Side-chain replacements in a nanobody against a Chryseobacterium DUF4369 protein

The starting design is a nanobody (VHH) modelled against the strands and adjoining loops of a DUF4369 domain-containing protein from Chryseobacterium.

Target sequence: MKIRFLYFCLILIILSCKDERKEVLLADREAPLGWIYLKMYDDKSFEFISQGMMRDKDIYTGNYELKNDTLYFKYIDSIPKAGSKAIIQNGYVSYINGSYPESVQIKLNKLKQ

Starting nanobody: QVQLQESGGGLVQPGGSLRLSCAASGFTISERVVSWVRQAPGEGREWVSSIMGRGGPTYYADSVKGRFTIARDNVKNTLYLLMDSLKSDDTAVYYCARPVRKDYDYPEVYWGQGTQVTVSS

The two are predicted to dock like this:
Amino acid sequence: MKIRFLYFCLILIILSCKDERKEVLLADREAPLGWIYLKMYDDKSFEFISQGMMRDKDIYTGNYELKNDTLYFKYIDSIPKAGSKAIIQNGYVSYINGSYPESVQIKLNKLKQ
Amino acid sequence: QVQLQESGGGLVQPGGSLRLSCAASGFTISERVVSWVRQAPGEGREWVSSIMGRGGPTYYADSVKGRFTIARDNVKNTLYLLMDSLKSDDTAVYYCARPVRKDYDYPEVYWGQGTQVTVSS
């Protein structure tokens, strides 16, 4: 009985923790198919999101490392055409190693604040 | 307020041509991404073409490349879709659309009312 209660409380805590990641960088732009979003979190996770006009989404996730102004994205599954490496410069996150030169405008930056 | 009004649809034979127009008001068409999307009977909406703002490039779905041309007239604030070599599979209601970001979680799209294109022999 006490052990089952502890497992139940642990499950609830785990489910809540997924919703409590704090955004440290948000960037976006208009795209031909809708919008591109980059969301980076304080736990070093990120989401690269292609949002379609018909509410369809392609979501690429993983973890990032920041070295100086260079972002290195490690994706869990597939990599978007934008690639896995970007530079933070002049209010943008500019991807530099993909087959498509993606650049998204920063709307929130708490990385050094 | 933003408004989009399509026109120029109609009945045409296979291999024929049409020009669709989308008159825009409430924003400057040259400054935004604007798009054509179509919906065939009994199907979901399908992206057709987009033109980027400020003289940016044009983009096309594979199903229409080489046959359709997206363009705009900045003086008339109007988007066009020039459709050549029409096929029966092009039969659909054609909408012009402008993606709008008001919220990261709930993006909005402004849609026109649509214009019917029917390709039939």

Nothing here is measured: the structures are computed, and each change is judged by how the predicted interface responds. Numbering runs sequentially along each chain, not by an antibody scheme. Target residues are always identified as such, and all others are the nanobody's.

CDR3 lies across the strands bearing target L26, D28, W35, Y37, K39 and Q51. CDR1 meets target E30, CDR2 surrounds target P32, and both CDR1 and CDR3 reach target M53. Framework residues rest against target L33 and M54. Each variant is built on and compared with the incumbent, the best design so far.

What does P99→K do, given that this CDR3 proline rests against target W35 and M53?

Prediction: The variant binds worse, and no reliable pose emerges. A long, charged side chain probably suits this nonpolar spot poorly, and the loop may also miss proline's rigidity.

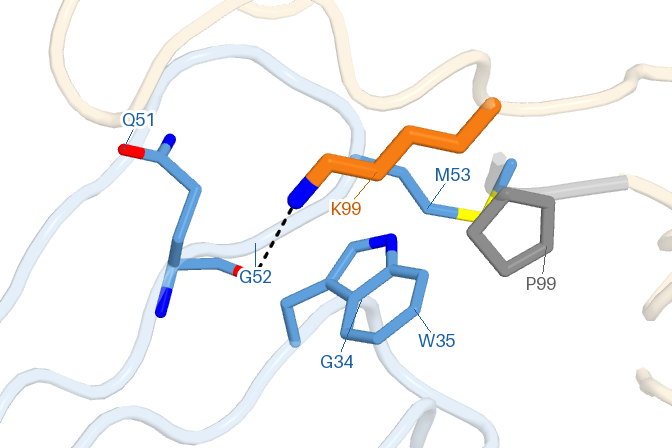
P99→K beside target W35, Q51 and M53, with the old side chain gray, the new one orange and target residues blue. The close-ups each come from a single predicted structure, whose polar contacts are dashed; the text follows the consensus of the predictions, so the two can differ.

Y104 in CDR3 lies against target L26, D28, Y37 and K39 and hydrogen-bonds to that aspartate. What follows from Y104→W?

Prediction: Computed binding stays about level, and tyrosine is retained. Tryptophan covers the same patch and reaches target A27 and K107, but lacks the hydrogen bond. The site seems to accept a larger ring without rewarding it.

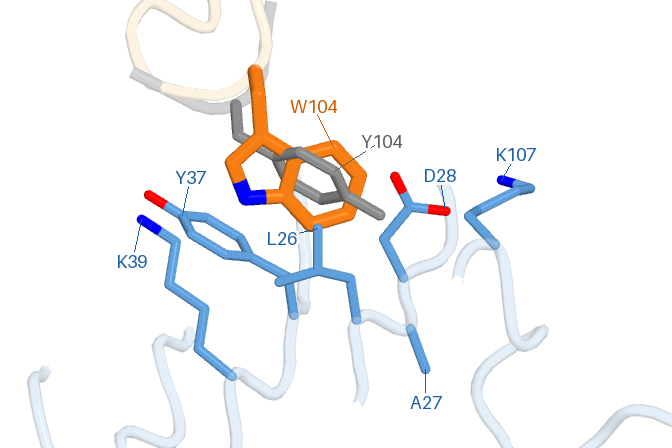
Y104→W among target L26, D28, Y37, K39 and K107.

V33 in CDR1 touches target E30 and bonds to it through the backbone, while P107 in CDR3 meets target W35 and Q51. How does V33→R/P107→V fare?

Prediction: Binding is essentially unchanged, and neither replacement is kept. R33 forms a salt bridge with target E30 and hydrogen-bonds to the backbone of target A31 and G34, while V107 keeps proline's partners. The cost of stripping water from arginine may offset its new bonds.

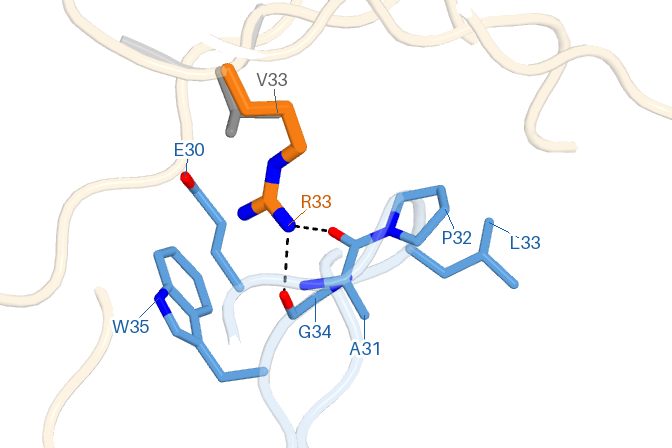
V33→R near target E30, A31, G34 and W35, with the old binder laid onto the new pose.

A97, at the base of CDR3, only grazes target M53. What happens with A97→Y?

Prediction: The variant is expected to be a weaker binder. It cannot be placed on the target with confidence, so the cause is uncertain, but there may be no room for a ring here.

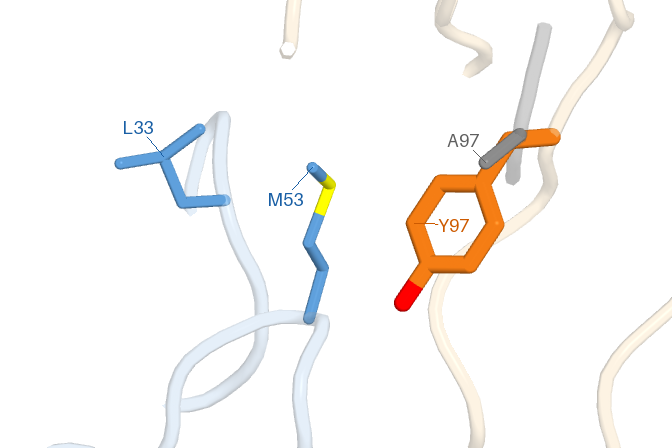
A97→Y near target L33 and M53.

S50 in CDR2 sits against target P32 and hydrogen-bonds to its backbone. What about S50→L?

Prediction: Computed binding goes down, with no dependable pose to inspect. Leucine's side chain cannot make the hydrogen bond, and its bulk may crowd the target loop.

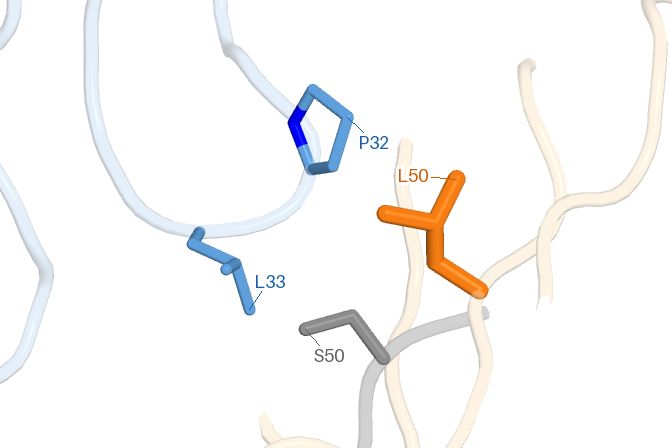
S50→L beside target P32 and L33.

P57 in CDR2 has no lasting contact with the target, whereas P107 touches target W35 and Q51. What comes of P57→S/P107→L?

Prediction: This variant binds better and becomes the incumbent, carrying both replacements forward. S57 still makes no consistent contact. L107 keeps proline's partners and adds target G34, and R98 gains a salt bridge with target E30. Fuller nonpolar packing by leucine is a plausible cause, though removing either proline could also reshape a loop, so the credit cannot be assigned.

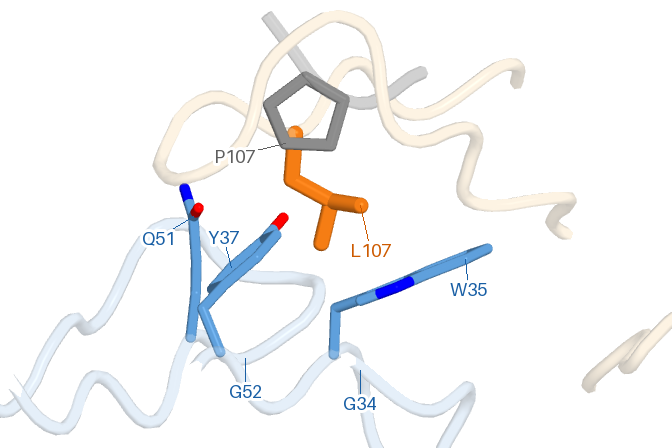
P107→L beside target G34, W35 and Q51.

Both S50 and Y59 in CDR2 lean on target P32. Where does S50→Q/Y59→Q lead?

Prediction: Computed binding falls steeply, and the pose is unresolved. Flexible, polar glutamines may be unable to cradle the target proline as a small serine and an aromatic ring do, though either replacement could be responsible.

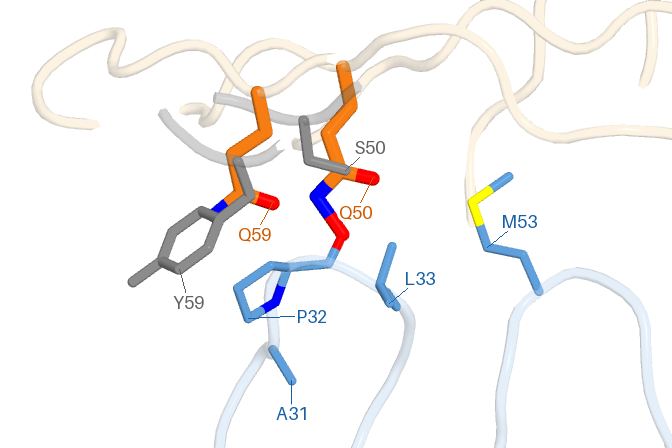
S50→Q/Y59→Q around target A31, P32 and L33.

E31 in CDR1 just brushes target E30. What does reversing its charge with E31→K do?

Prediction: Binding hardly moves, and the incumbent stays. Lysine also only skims target E30, so the position is probably too peripheral for its charge to matter much.

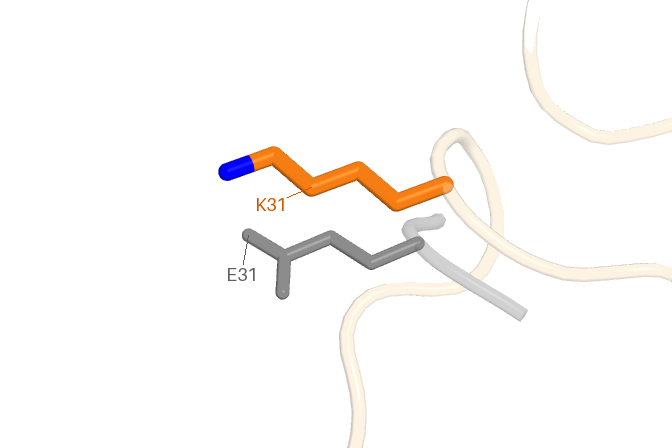
E31→K, with no target residue close enough to be drawn.

S35 in CDR1 touches target M53, and R98 in CDR3 pairs with target E30. How does S35→R/R98→L compare?

Prediction: A weaker binder is expected. R35 takes over the salt bridge and hydrogen-bonds to the backbone of target A31, P32 and G34. L98 has no stable partner, and V33 loses its backbone bond to target E30. The new bonds may not repay the cost of burying arginine and giving up existing contacts.

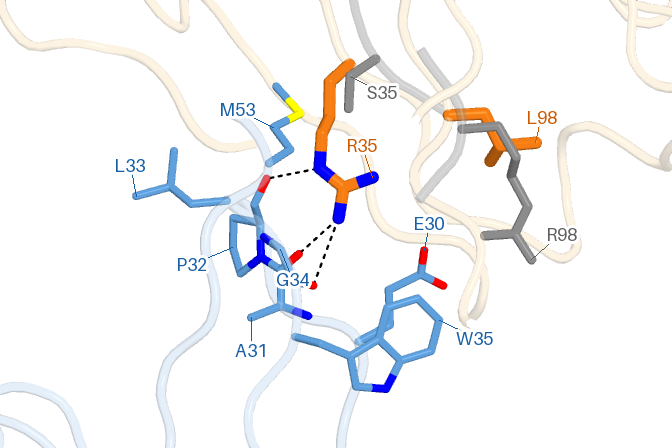
S35→R/R98→L near target E30, P32, G34 and M53.

V109 in CDR3 rests on target M53. What is the effect of V109→T?

Prediction: Computed binding holds steady, and valine remains. Threonine, similar in shape, keeps the contact and adds a hydrogen bond to the backbone of target M53, which may merely replace a bond to water.

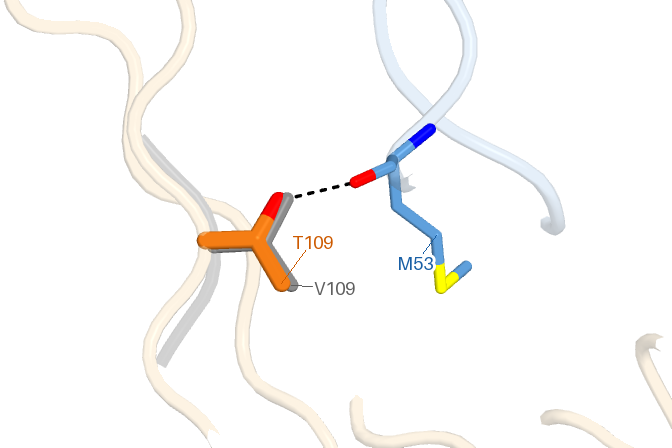
V109→T beside target M53.

In the incumbent, Y104 spans target L26, D28, Y37, K39 and K107. What does Y104→T bring?

Prediction: The variant binds worse. Threonine makes only glancing contact with target Y37 and K39. Since tryptophan is tolerated here, the likely loss is the broad surface of a ring.

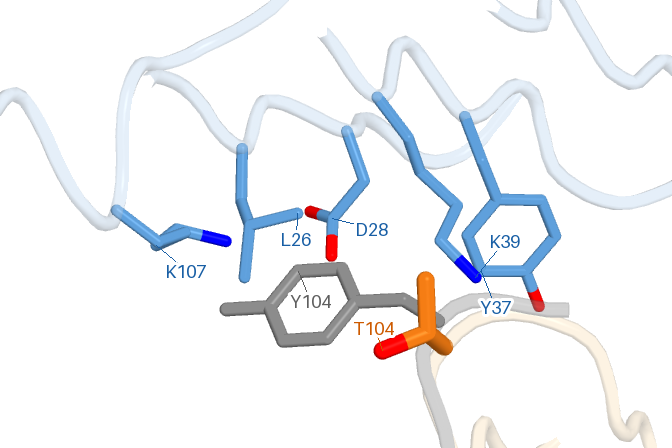
Y104→T among target L26, D28, Y37 and K39.

R101 in CDR3 lies against target D28, W35 and Y37, forming a salt bridge with the aspartate while sitting near the like charge of target K107. What happens with R101→L?

Prediction: Computed binding rises sharply, and this variant becomes the incumbent. Leucine keeps the packing partners without the salt bridge or the nearby like charge. Y104 and D105 gain backbone hydrogen bonds to target K39 and Y37 respectively, while D105 loses its salt bridge to target K39. The aromatic patch probably prefers a nonpolar side chain that is easy to bury and escapes repulsion from the target lysine.

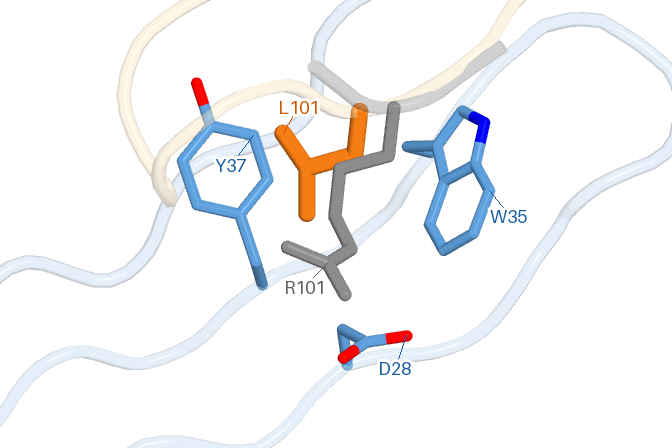
R101→L beside target D28, W35 and Y37.

S50 bonds to the backbone of target P32, and L101 now covers target D28, W35 and Y37. What follows from S50→G/L101→D?

Prediction: The variant is expected to be a much weaker binder. G50 scarcely reaches target P32. D101 still meets the aromatic residues and hydrogen-bonds to target Y37, but puts a negative charge beside target D28. Both that repulsion and the missing serine bond may contribute.

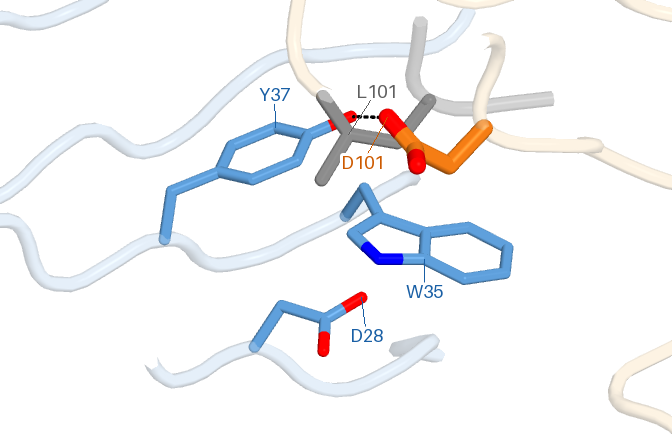
L101→D beside target D28, W35 and Y37.

How does V109→I fare, where valine touches target M53?

Prediction: There is no appreciable change in binding, so the incumbent stands. Isoleucine meets the same methionine. Together with the threonine variant, this suggests that beta-branched side chains serve about equally here.

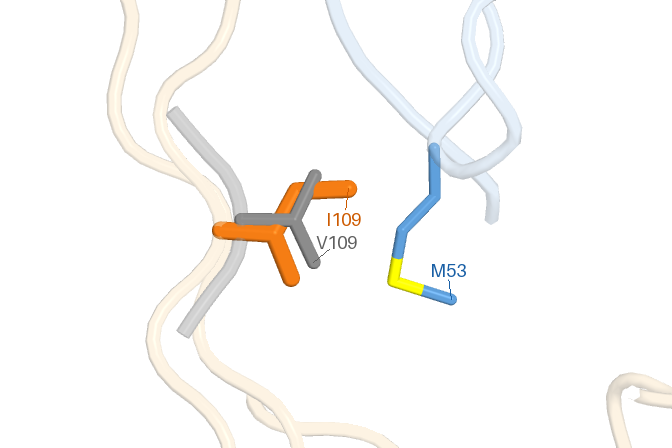
V109→I beside target M53.

L101 contacts target D28, W35 and Y37, and D105 in CDR3 makes backbone hydrogen bonds to target Y37 and K57. What about L101→Y/D105→R?

Prediction: This variant binds far worse. Y101 keeps leucine's partners, while R105 pairs with target E23 but approaches the positive charge of target K39. Further away, R32 and R98 lose their salt bridges with target E30. Added bulk, repulsion or both may shift the nanobody on its site.

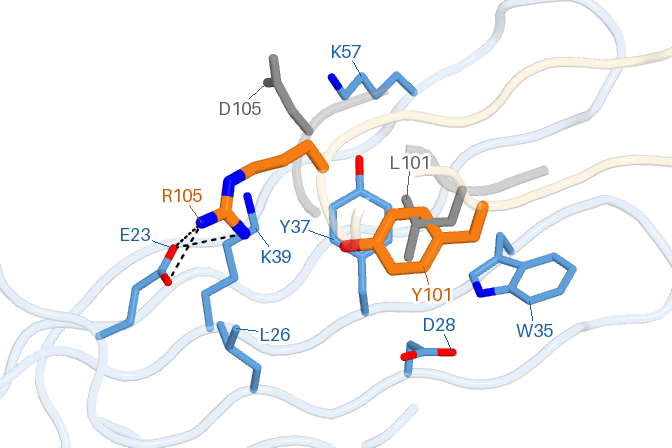
L101→Y/D105→R near target E23, D28, W35, Y37 and K39.

R32 in CDR1 forms a salt bridge with target E30, and Y104 covers target L26, A27, D28, Y37 and K39. What comes of R32→S/Y104→A?

Prediction: Computed binding drops a long way. S32 hardly reaches target E30, A104 only brushes target L26 and Y37, and R98 loses its salt bridge too. Losing the ring probably hurts, as with threonine, but the share due to R32→S is unknown.

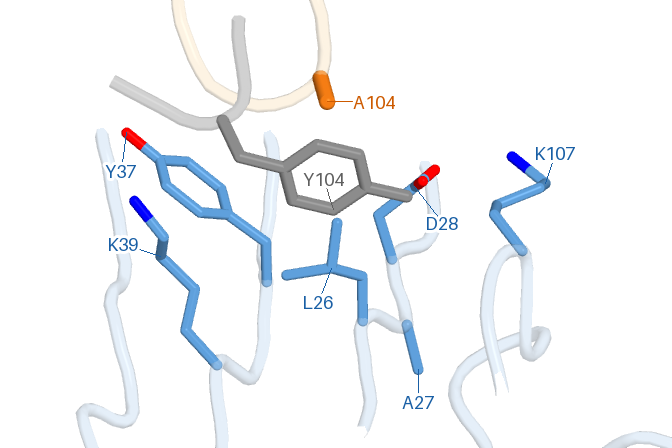
Y104→A among target L26, D28, Y37 and K39.

L107 nestles against target G34, W35 and Q51. What does the similarly sized but polar replacement L107→N do?

Prediction: A far weaker binder is expected. Asparagine hydrogen-bonds with target Q51 but gives up target G34 and W35. This single replacement suggests that nonpolar contact with the tryptophan is worth more than the added polar bonds.

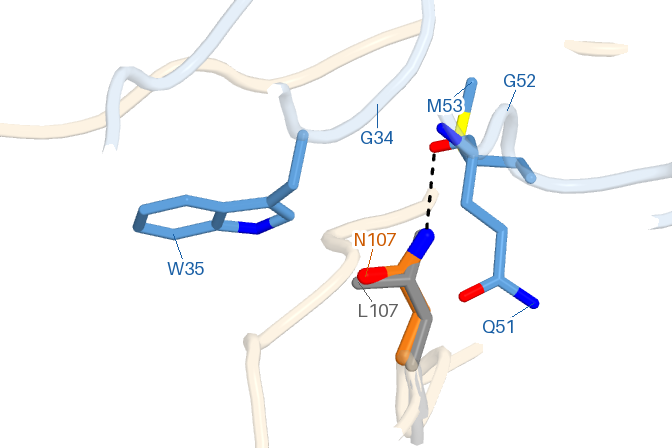
L107→N beside target G34, W35 and Q51.

Y104 hydrogen-bonds to target D28 while its ring lies across the strands. What happens when Y104→F removes the hydroxyl?

Prediction: Binding is about the same, and tyrosine stays. Phenylalanine loses that bond but keeps the packing and the backbone bond to target K39, and also touches target K107. The ring appears to matter more than its hydroxyl.

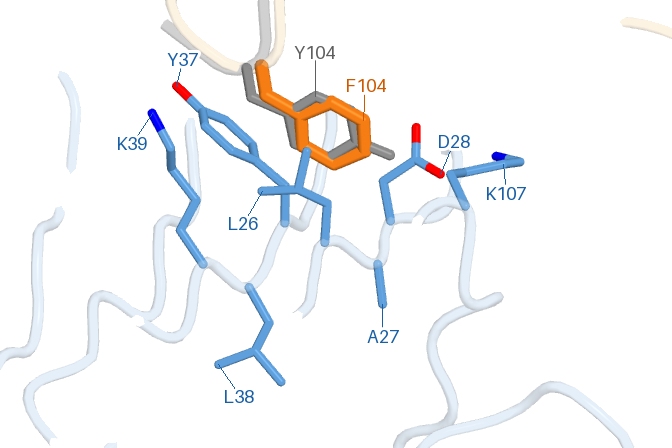
Y104→F among target L26, D28, Y37, K39 and K107.

L101 and L107 both touch target W35, the former also meeting target D28 and Y37, the latter target G34 and Q51. Where does restoring the starting residues with L101→R/L107→P lead?

Prediction: Computed binding goes down heavily. R101 only grazes target W35, P107 lacks the contact with target G34, and R98 loses its salt bridge. S57 is still present, so it apparently cannot sustain the gains without the leucines.

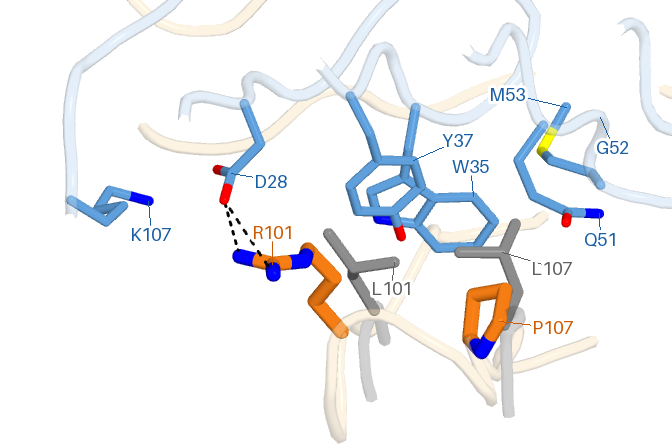
L101→R/L107→P near target D28, W35, Y37, Q51 and K107.

The best design overall carries P57→S/R101→L/P107→L. It is predicted to bind far better than the starting nanobody, and its interface is modelled with confidence.

Final nanobody: QVQLQESGGGLVQPGGSLRLSCAASGFTISERVVSWVRQAPGEGREWVSSIMGRGGSTYYADSVKGRFTIARDNVKNTLYLLMDSLKSDDTAVYYCARPVLKDYDYLEVYWGQGTQVTVSS

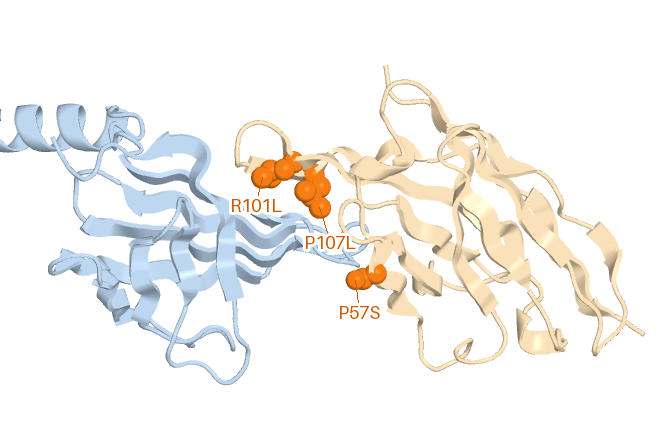
The whole final complex, with the target pale blue, the binder pale orange and side chains that differ from the start as orange spheres.

What, then, does this target want from a binder? The predictions favor a CDR3 that lays nonpolar side chains over the strands around target W35 and Y37. Leucine is the best residue tried at 101, even at the price of a salt bridge, and leucine at 107 is strongly preferred to asparagine. Position 104 calls for an aromatic ring, with tyrosine, phenylalanine and tryptophan about equal.

Around that core, the predictions favor keeping the small, hydrogen-bonding S50 against target P32 and the compact A97 and P99 near target M53. Y59 on target P32, and R32 and R98 paired with target E30, also seem worth keeping, though each is replaced only alongside another residue. Position 109 accepts valine, threonine or isoleucine, and position 31 accepts either charge.

The predictions disfavor bulk at 50 or 97, lysine at 99, charge at 101, a small side chain at 104 and a polar amide at 107. Extra hydrogen bonds and salt bridges do not reliably raise computed binding on this surface, least of all when they displace nonpolar packing.